# Binder mutations against a Parcubacteria SHSP domain-containing protein

The target is an SHSP domain-containing protein from the Parcubacteria group.

Target sequence: MPDYSLEFLRPESHSEIPWLTRSDEGELAVDVYETDKAIFVKTAIAGVKPENLSLSLTHDMLTIKGKRYDEETEKRNYLCQECHWGAFSRTIILPAEINVTKAEAIFRGGILSIKLPKTKGGNIKLKVEED

Starting minibinder sequence: PPKRVEDLTPEEREIFEEFRELARVNVRYGERYALFFLDPEEAEKKFGPPPPSLEEARRILEEIRREAAQ

The predicted pose of the binder on its target:
């Protein structure tokens, strides 16, 4: 019997397309990973201006929303249209409580990178001063 | 506005935390069912109606756990 990967254990949805929302809003693809001290979220959002990007963060979840405009106005006959244009979003339930005030986000080269430091398992920092 | 985990009843929090723990396997397991506890309007918009009871939510949780355990 072949080994099953965890990617086959995805939640069911009411539609036949588990990752699409019930609106025309696109679902943003993300990478999420963690270390002992932080949760990281990375996503490629090429073609999105920073003013069209909204980040919402609580202690327990992160929401990324945005809109990708096609700025060309010339009439066209599509021979293929596979890029997503329009609104997109993703809400992520964080696997650990995070320190909202220390969260950082960097948008560079069309890549959004978010660092979310965790609040649990911290160390007490001992400061020793020399006389 | 989204709720905080501390706004949940003890039973709701127990189930929510078990769904949040599944997010360590894959965040998509947490998105659908855990979101119903913190932001039910957004969850229903994205995923349809919630489980009809906490008992049904527990049943879904156990099913996902069995599948994750292989």
């Amino acid at each position: 019997m072949p080994d099953y990967s965890l990617e086959f254990l995805r939640p069911e949805s009411h539609s036949e397309i588990p990752w699409l929302t019930r609106s025309d809003e696109g679902e943003l693809a993300v990478d999420v990973y963690e270390t002992d001290k932080a949760i990281f979220v990375k996503t490629a959002i090429a073609g999105v201006k920073p003013e069209n990007l909204s980040l919402s963060l609580t202690h327990d979840m992160l929401t990324i929303k945005g809109k990708r405009y096609d700025e060309e106005t010339e009439k066209r006959n599509y021979l293929c249209q596979e890029c997503h244009w329009g609104a997109f979003s993703r809400t992520i339930i964080l696997p650990a409580e995070i320190n909202v005030t220390k969260a950082e986000a960097i948008f560079r080269g069309g890549i959004l990178s978010i660092k979310l430091p965790k609040t649990k398992g911290g160390n007490i920092k001992l400061k020793v001063e020399e006389d | 506005p989204p709720k905080r985990v501390e706004d949940l009843t003890p039973e709701e929090r127990e189930i929510f935390e078990e769904f949040r723990e599944l997010a360590r396997v894959n965040v998509r397991y947490g998105e659908r069912y855990a979101l119903f506890f913190l932001d039910p309007e957004e969850a229903e918009k994205k995923f349809g109606p919630p489980p009809p009871s906490l008992e049904e939510a527990r049943r879904i949780l156990e099913e996902i756990r069995r599948e994750a355990a292989q």

All structures here are computed, so every effect on binding is a prediction and not a measurement.

## Helices 2 and 3 and the target's N-terminal region

The first mutant carries Y29->F in the binder's helix 2, and predicted binding is about the same. The tyrosine rests against target L9 and P11, whereas the phenylalanine keeps no steady contact. Neither the hydroxyl nor those contacts appear essential. The starting design remains the reference, the best design so far, on which each new mutant is built.

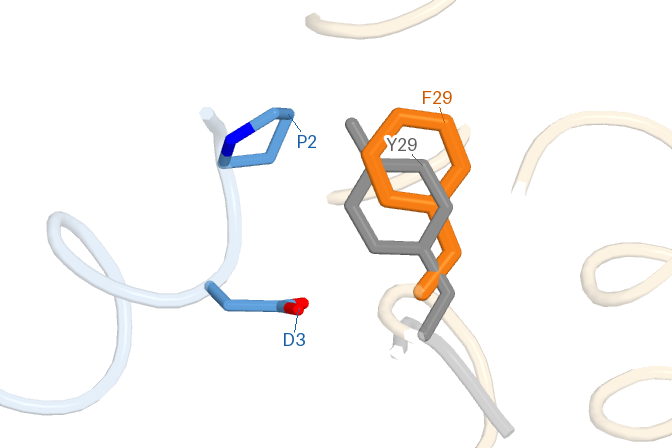
Y29->F near target P2 and D3, with the old binder overlaid on the new pose, the old side chain in gray, the new one in orange and target residues in blue. In every panel, a dashed line is a polar contact in that particular model; the description keeps to bonds found in a majority of the models.

F47->A, in helix 3, is predicted to be deleterious. The phenylalanine only grazes target R22. Alanine loses that contact, and the binder shifts on the target. So light a contact hardly explains the result, but the ring may help hold helix 3 in position. F47 stays.

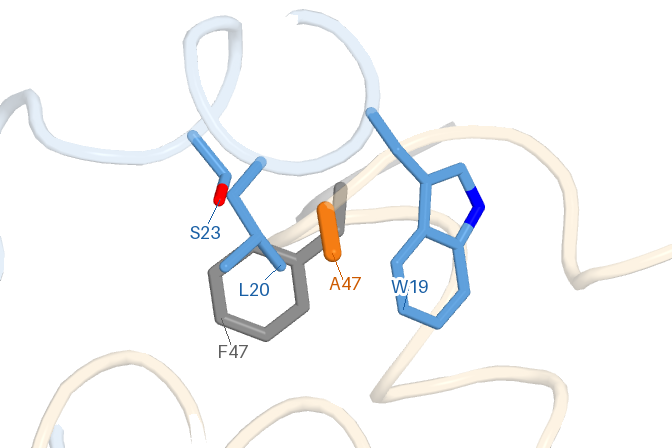
F47->A with target W19, L20 and S23, the old binder overlaid on the new pose.

With Y29->R, predicted binding is weaker. Arginine gives up the contacts with target L9 and P11, finds no lasting replacement, and the pose moves. Phenylalanine loses the same contacts at no cost, so the likelier cause is the exchange of an aromatic ring for a flexible, charged chain.

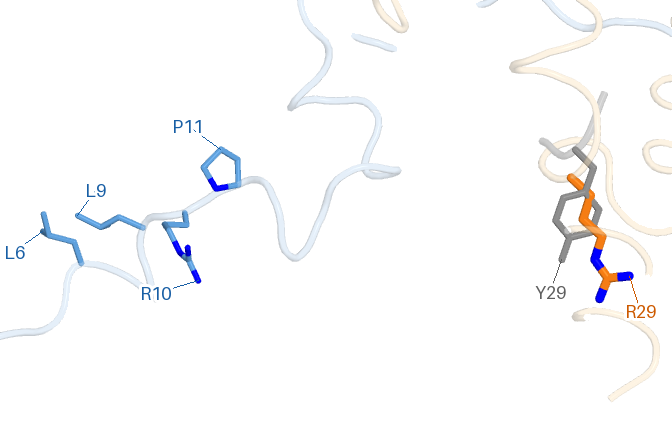
Y29->R with target L6, L9, R10 and P11.

The helix 3 mutation K46->V also weakens predicted binding. The long lysine brushes target L20, T21 and R22 in a loop and S89, R90 and T91 in a strand. Valine holds none of these, suggesting that reach matters here. The binder moves, and a new salt bridge from binder E42 to target K65 does not make up the difference.

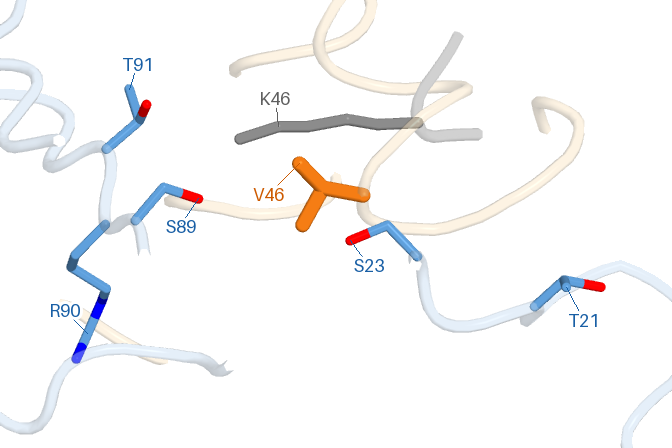
K46->V with target T21, S23, S89, R90 and T91.

G30->L, in helix 2, is predicted to be strongly deleterious. The glycine lies just within reach of target I93, and the leucine mutant cannot be placed reliably on the target. There may be no room for a side chain, either at the interface or within the binder's own fold.

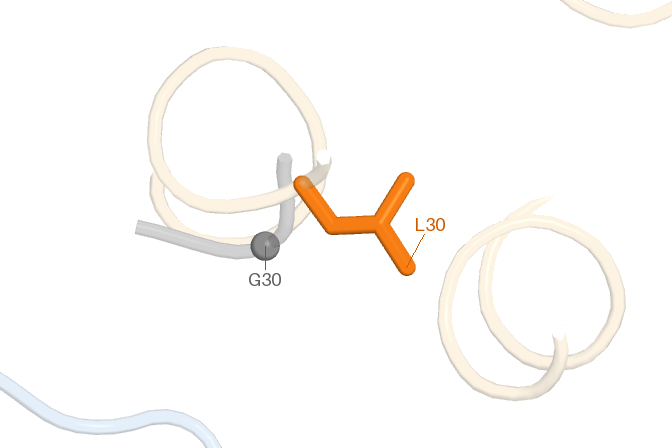
G30->L, with no target residue close enough to be drawn.

Predicted binding is weaker with R28->V. This helix 2 arginine lies against target W19 and forms a salt bridge with target E27, although it also sits near the like charge of target R90. Valine only skims W19 and R90, and binder R4 loses its packing against target H59. Lost charge or lost size could be responsible. The starting design is still the reference.

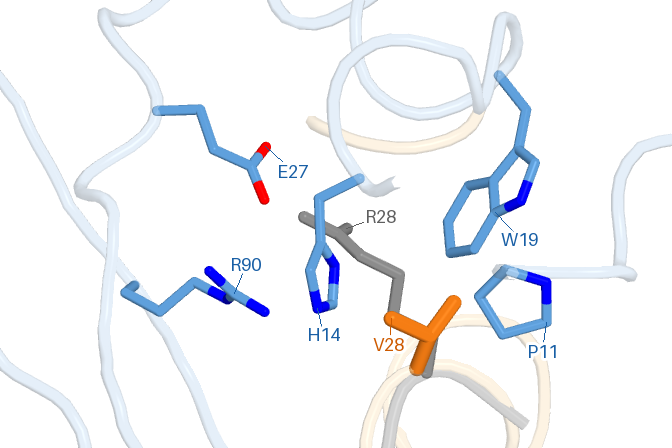
R28->V with target P11, H14, W19, E27 and R90.

## Helix 4 and the surface around target I93

A68->L, near the binder's C-terminus in helix 4, is predicted to be beneficial. Neither residue touches the target steadily, and the only other change is that binder R4 stops resting on target H59. The contacts do not explain the gain, though an effect on the binder's own packing is possible. This mutant becomes the reference.

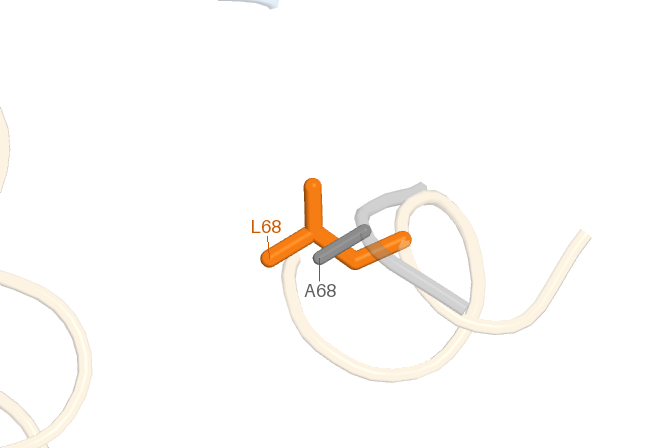
A68->L, with the old binder overlaid on the new pose and no target residue close enough to be drawn.

For A23->T in helix 1, predicted binding is stronger. Alanine only just reaches target I93 and P95, while threonine settles against I93, plausibly filling a small gap with its extra bulk. Elsewhere, binder R24 gains packing against target E34, and binder R32 against target W19. Contacts from binder V27, K45 and I60 to target I92, S23 and L9, respectively, disappear, so the benefit may reflect a wider adjustment. The reference now carries T23 and L68.

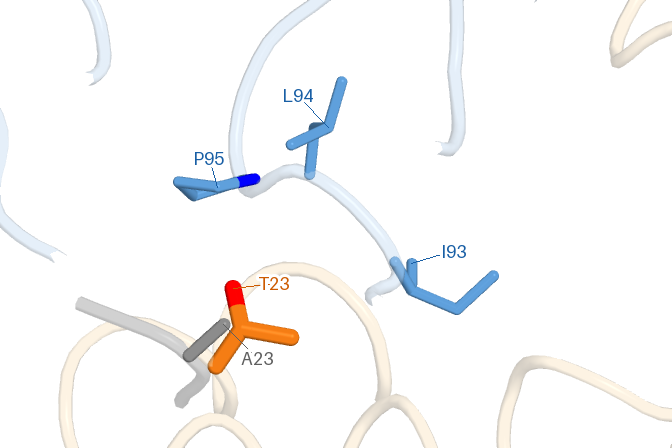
A23->T with target I93, L94 and P95.

The mutant with L38->W has much weaker predicted binding. This helix 2 leucine makes a hydrophobic contact with target M61, and with tryptophan no dependable binding pose emerges. The broad, rigid ring is probably too large for a site that accommodates leucine, so L38 is retained.

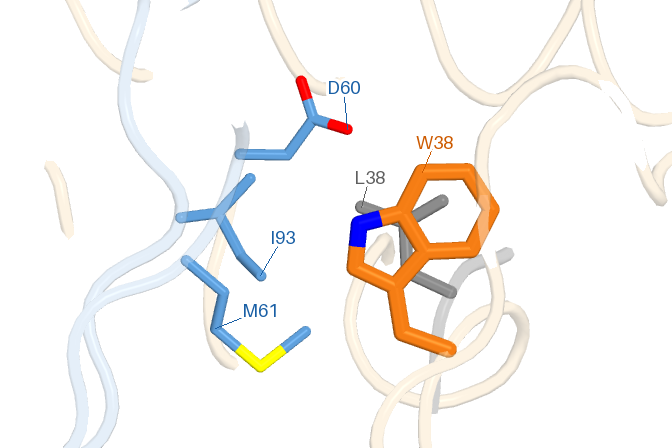
L38->W with target D60, M61 and I93.

## Charged side chains of helices 1 and 2

R20->Y, in helix 1, is predicted to be highly deleterious. The arginine lies along target D60 and P95, forms a salt bridge with D60 and hydrogen bonds to the backbone of target L94. Tyrosine lacks the positive charge and the spread of hydrogen bond donors that suit this site. Their loss may be why the mutant has no well-defined position on the target.

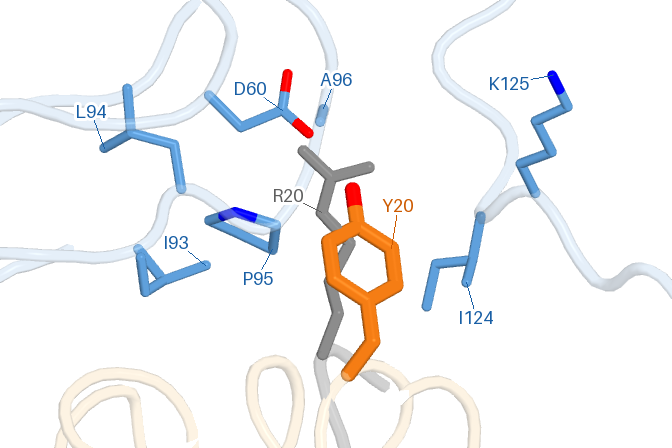
R20->Y with target D60, I93, L94, P95, A96, I124 and K125.

R28->W is predicted to be neutral. Tryptophan gives up the salt bridge with target E27, escapes the nearby positive charge of target R90, and lies against target L9, R10 and P11. Binder R32 meanwhile loses its contact with target W19. Taken with the valine result, this suggests that position 28 needs a large side chain more than a charge. The reference keeps R28.

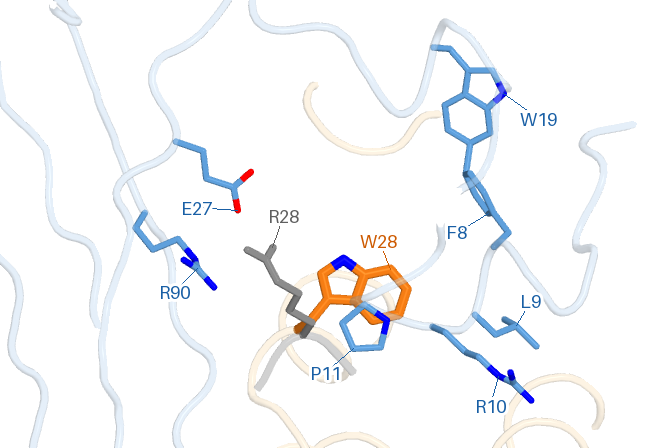
R28->W with target F8, L9, R10, P11, W19, E27 and R90.

With E31->Q in helix 2, predicted binding is weaker. The glutamate lies against target R90 and forms a salt bridge with it, despite the nearby negative charge of target E27. Glutamine instead meets target I92 and I93 and hydrogen bonds to the I93 backbone.

The pose shifts too. Binder R20 reaches target A96, binder L38 reaches target I93, and binder K46 pairs with target E27. In exchange, binder T23, V27 and R28 lose their interactions with target I93, V32 and E27, respectively. Since glutamine is nearly the same size as glutamate, the negative charge probably helps keep helix 2 in register. E31 stays.

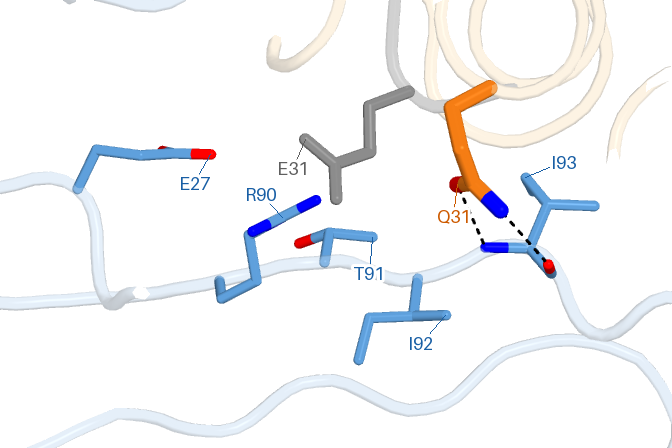
E31->Q with target E27, R90, T91, I92 and I93.

## Around target W19, T21 and V32

The next mutant combines N26->D, in the loop before helix 2, with E42->L and F47->Y in helix 3, and its predicted binding is stronger. N26 has no steady contact, while D26 lightly touches target W19. L42 rests against target T91, which the glutamate only grazes, and a nonpolar side chain may better suit that threonine's methyl group. Y47 lies against target T21, where F47 has no steady contact in the reference.

Binder R20 also gains contact with target A96, and binder Y29 with target W19. Binder K46 takes over the salt bridge to target E27 from binder R28, which also moves away from target R90. No mutation here is tested alone, so none can claim the gain. All three enter the reference.

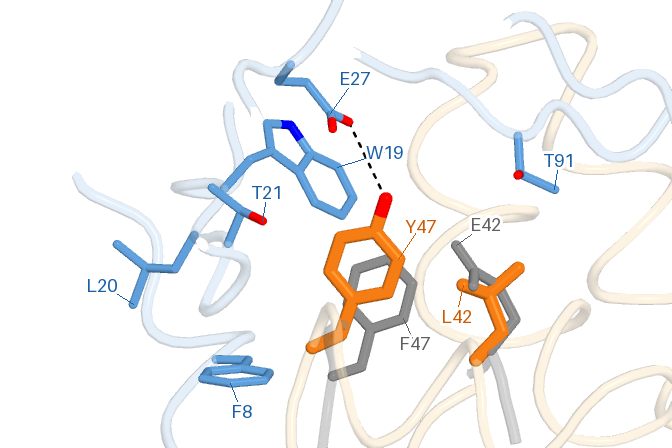
F47->Y and E42->L with target F8, W19, L20, T21, E27 and T91.

V27->R, in helix 2, is predicted to be deleterious. Both side chains contact target V32, but with arginine the binder shifts. Binder E31 moves onto target I92 and I93, hydrogen bonding to the I93 backbone. Binder F16 leaves I93, and binder R28 and Y29 leave target W19. A compact, nonpolar residue seems a better partner for V32 than a long, charged one.

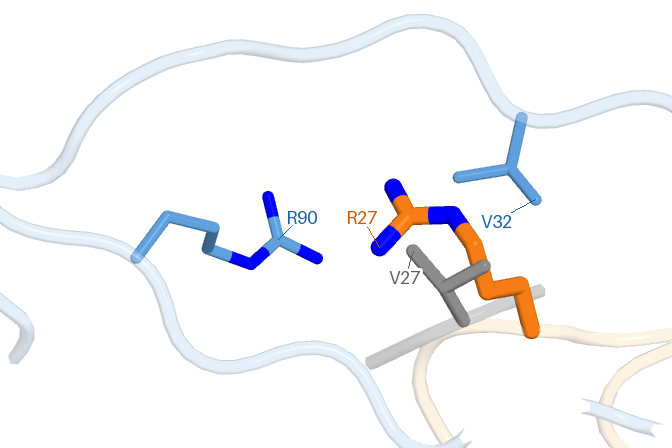
V27->R with target V32 and R90.

Y29->K makes predicted binding much weaker. In the current reference, the tyrosine lies against target I17 and W19, and lysine holds neither. As the pose changes, binder V27 leaves target V32 and binder R28 leaves W19. Binder E31 moves away from the like charge of target E27, but binder K46 approaches that of target R90. The mutants at position 29 together suggest a preference for an aromatic ring over a positively charged chain.

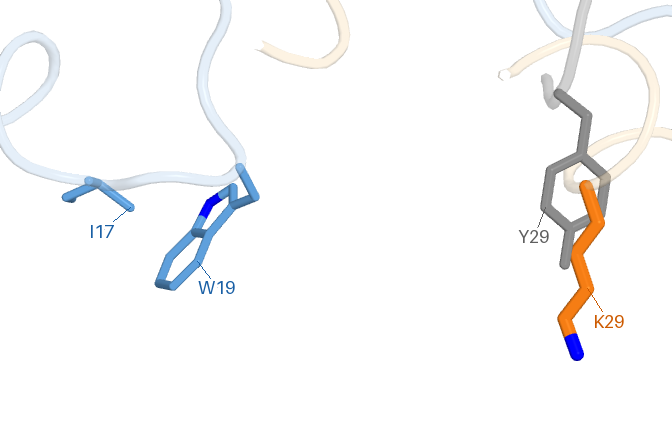
Y29->K with target I17 and W19.

## Helix 1

Predicted binding is far weaker with R20->F. The arginine now touches target D60, P95 and A96, keeping its salt bridge to D60 and its hydrogen bond to the L94 backbone. Phenylalanine can form neither bond, and the mutant finds no reliable pose. Both aromatic replacements fare similarly, which points to a need for arginine's charge and hydrogen bonding, or to a poor fit for rings.

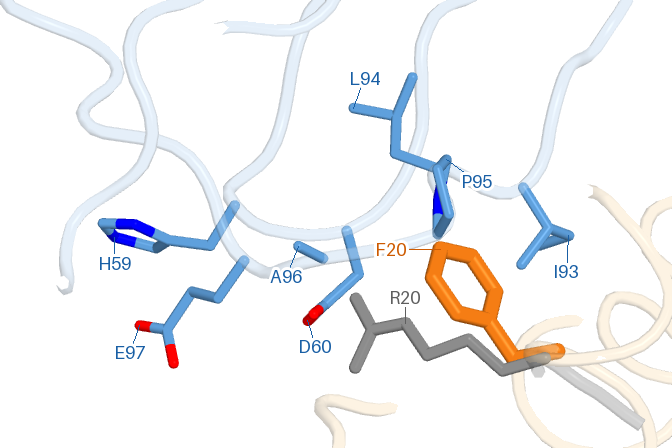
R20->F, overlaid on the earlier design's pose, with target H59, D60, I93, L94, P95, A96 and E97.

I15->L leaves predicted binding essentially unchanged. Neither side chain makes steady contact with the target, and the two are alike in size and hydrophobicity, so there is little to distinguish them. The reference keeps I15.

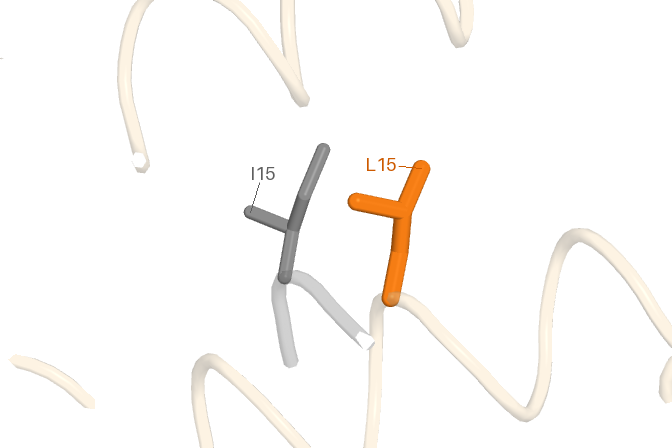
I15->L, with no target residue close enough to be drawn.

## The interface as a whole

The best design carries A23->T, N26->D, E42->L, F47->Y and A68->L. Its predicted binding is much stronger than that of the starting design, and its interface is modeled with confidence.

Final sequence: PPKRVEDLTPEEREIFEEFRELTRVDVRYGERYALFFLDPELAEKKYGPPPPSLEEARRILEEIRRELAQ

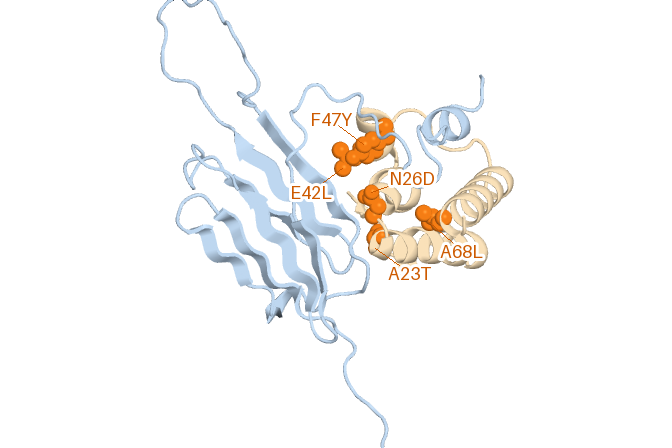
The whole final complex, with the target in pale blue, the binder in pale orange and side chains that differ from the start as orange spheres.

The predictions favor a nonpolar center over the target's strands. Binder F16, A34 and L35 cover target I93, binder L35 and L38 meet target M61, and binder V27 meets target V32. Beside this, binder R28, Y29, R32 and Y33 gather around target W19, where the mutants favor a large residue at 28 and an aromatic one at 29. Binder L42 and Y47 extend the interface to target T91 and T21, although their separate contributions are unknown.

Around that center, the predictions favor complementary charges: arginine at binder position 20 for target D60 and the L94 backbone, and glutamate at 31 for target R90. Lysine at 46 pairs with target E27 and hydrogen bonds with target T21, R22 and S89. Binder R24 pairs with target E34, though no mutant tests it. Threonine at 23 and leucine at 68 are also favored, yet neither is a steady contact in the final model.

The changes the predictions disfavor are aromatic rings at binder position 20, added bulk at 30 or 38, positive charge at 27 or 29, loss of the negative charge at 31, and short side chains at 28, 46 or 47.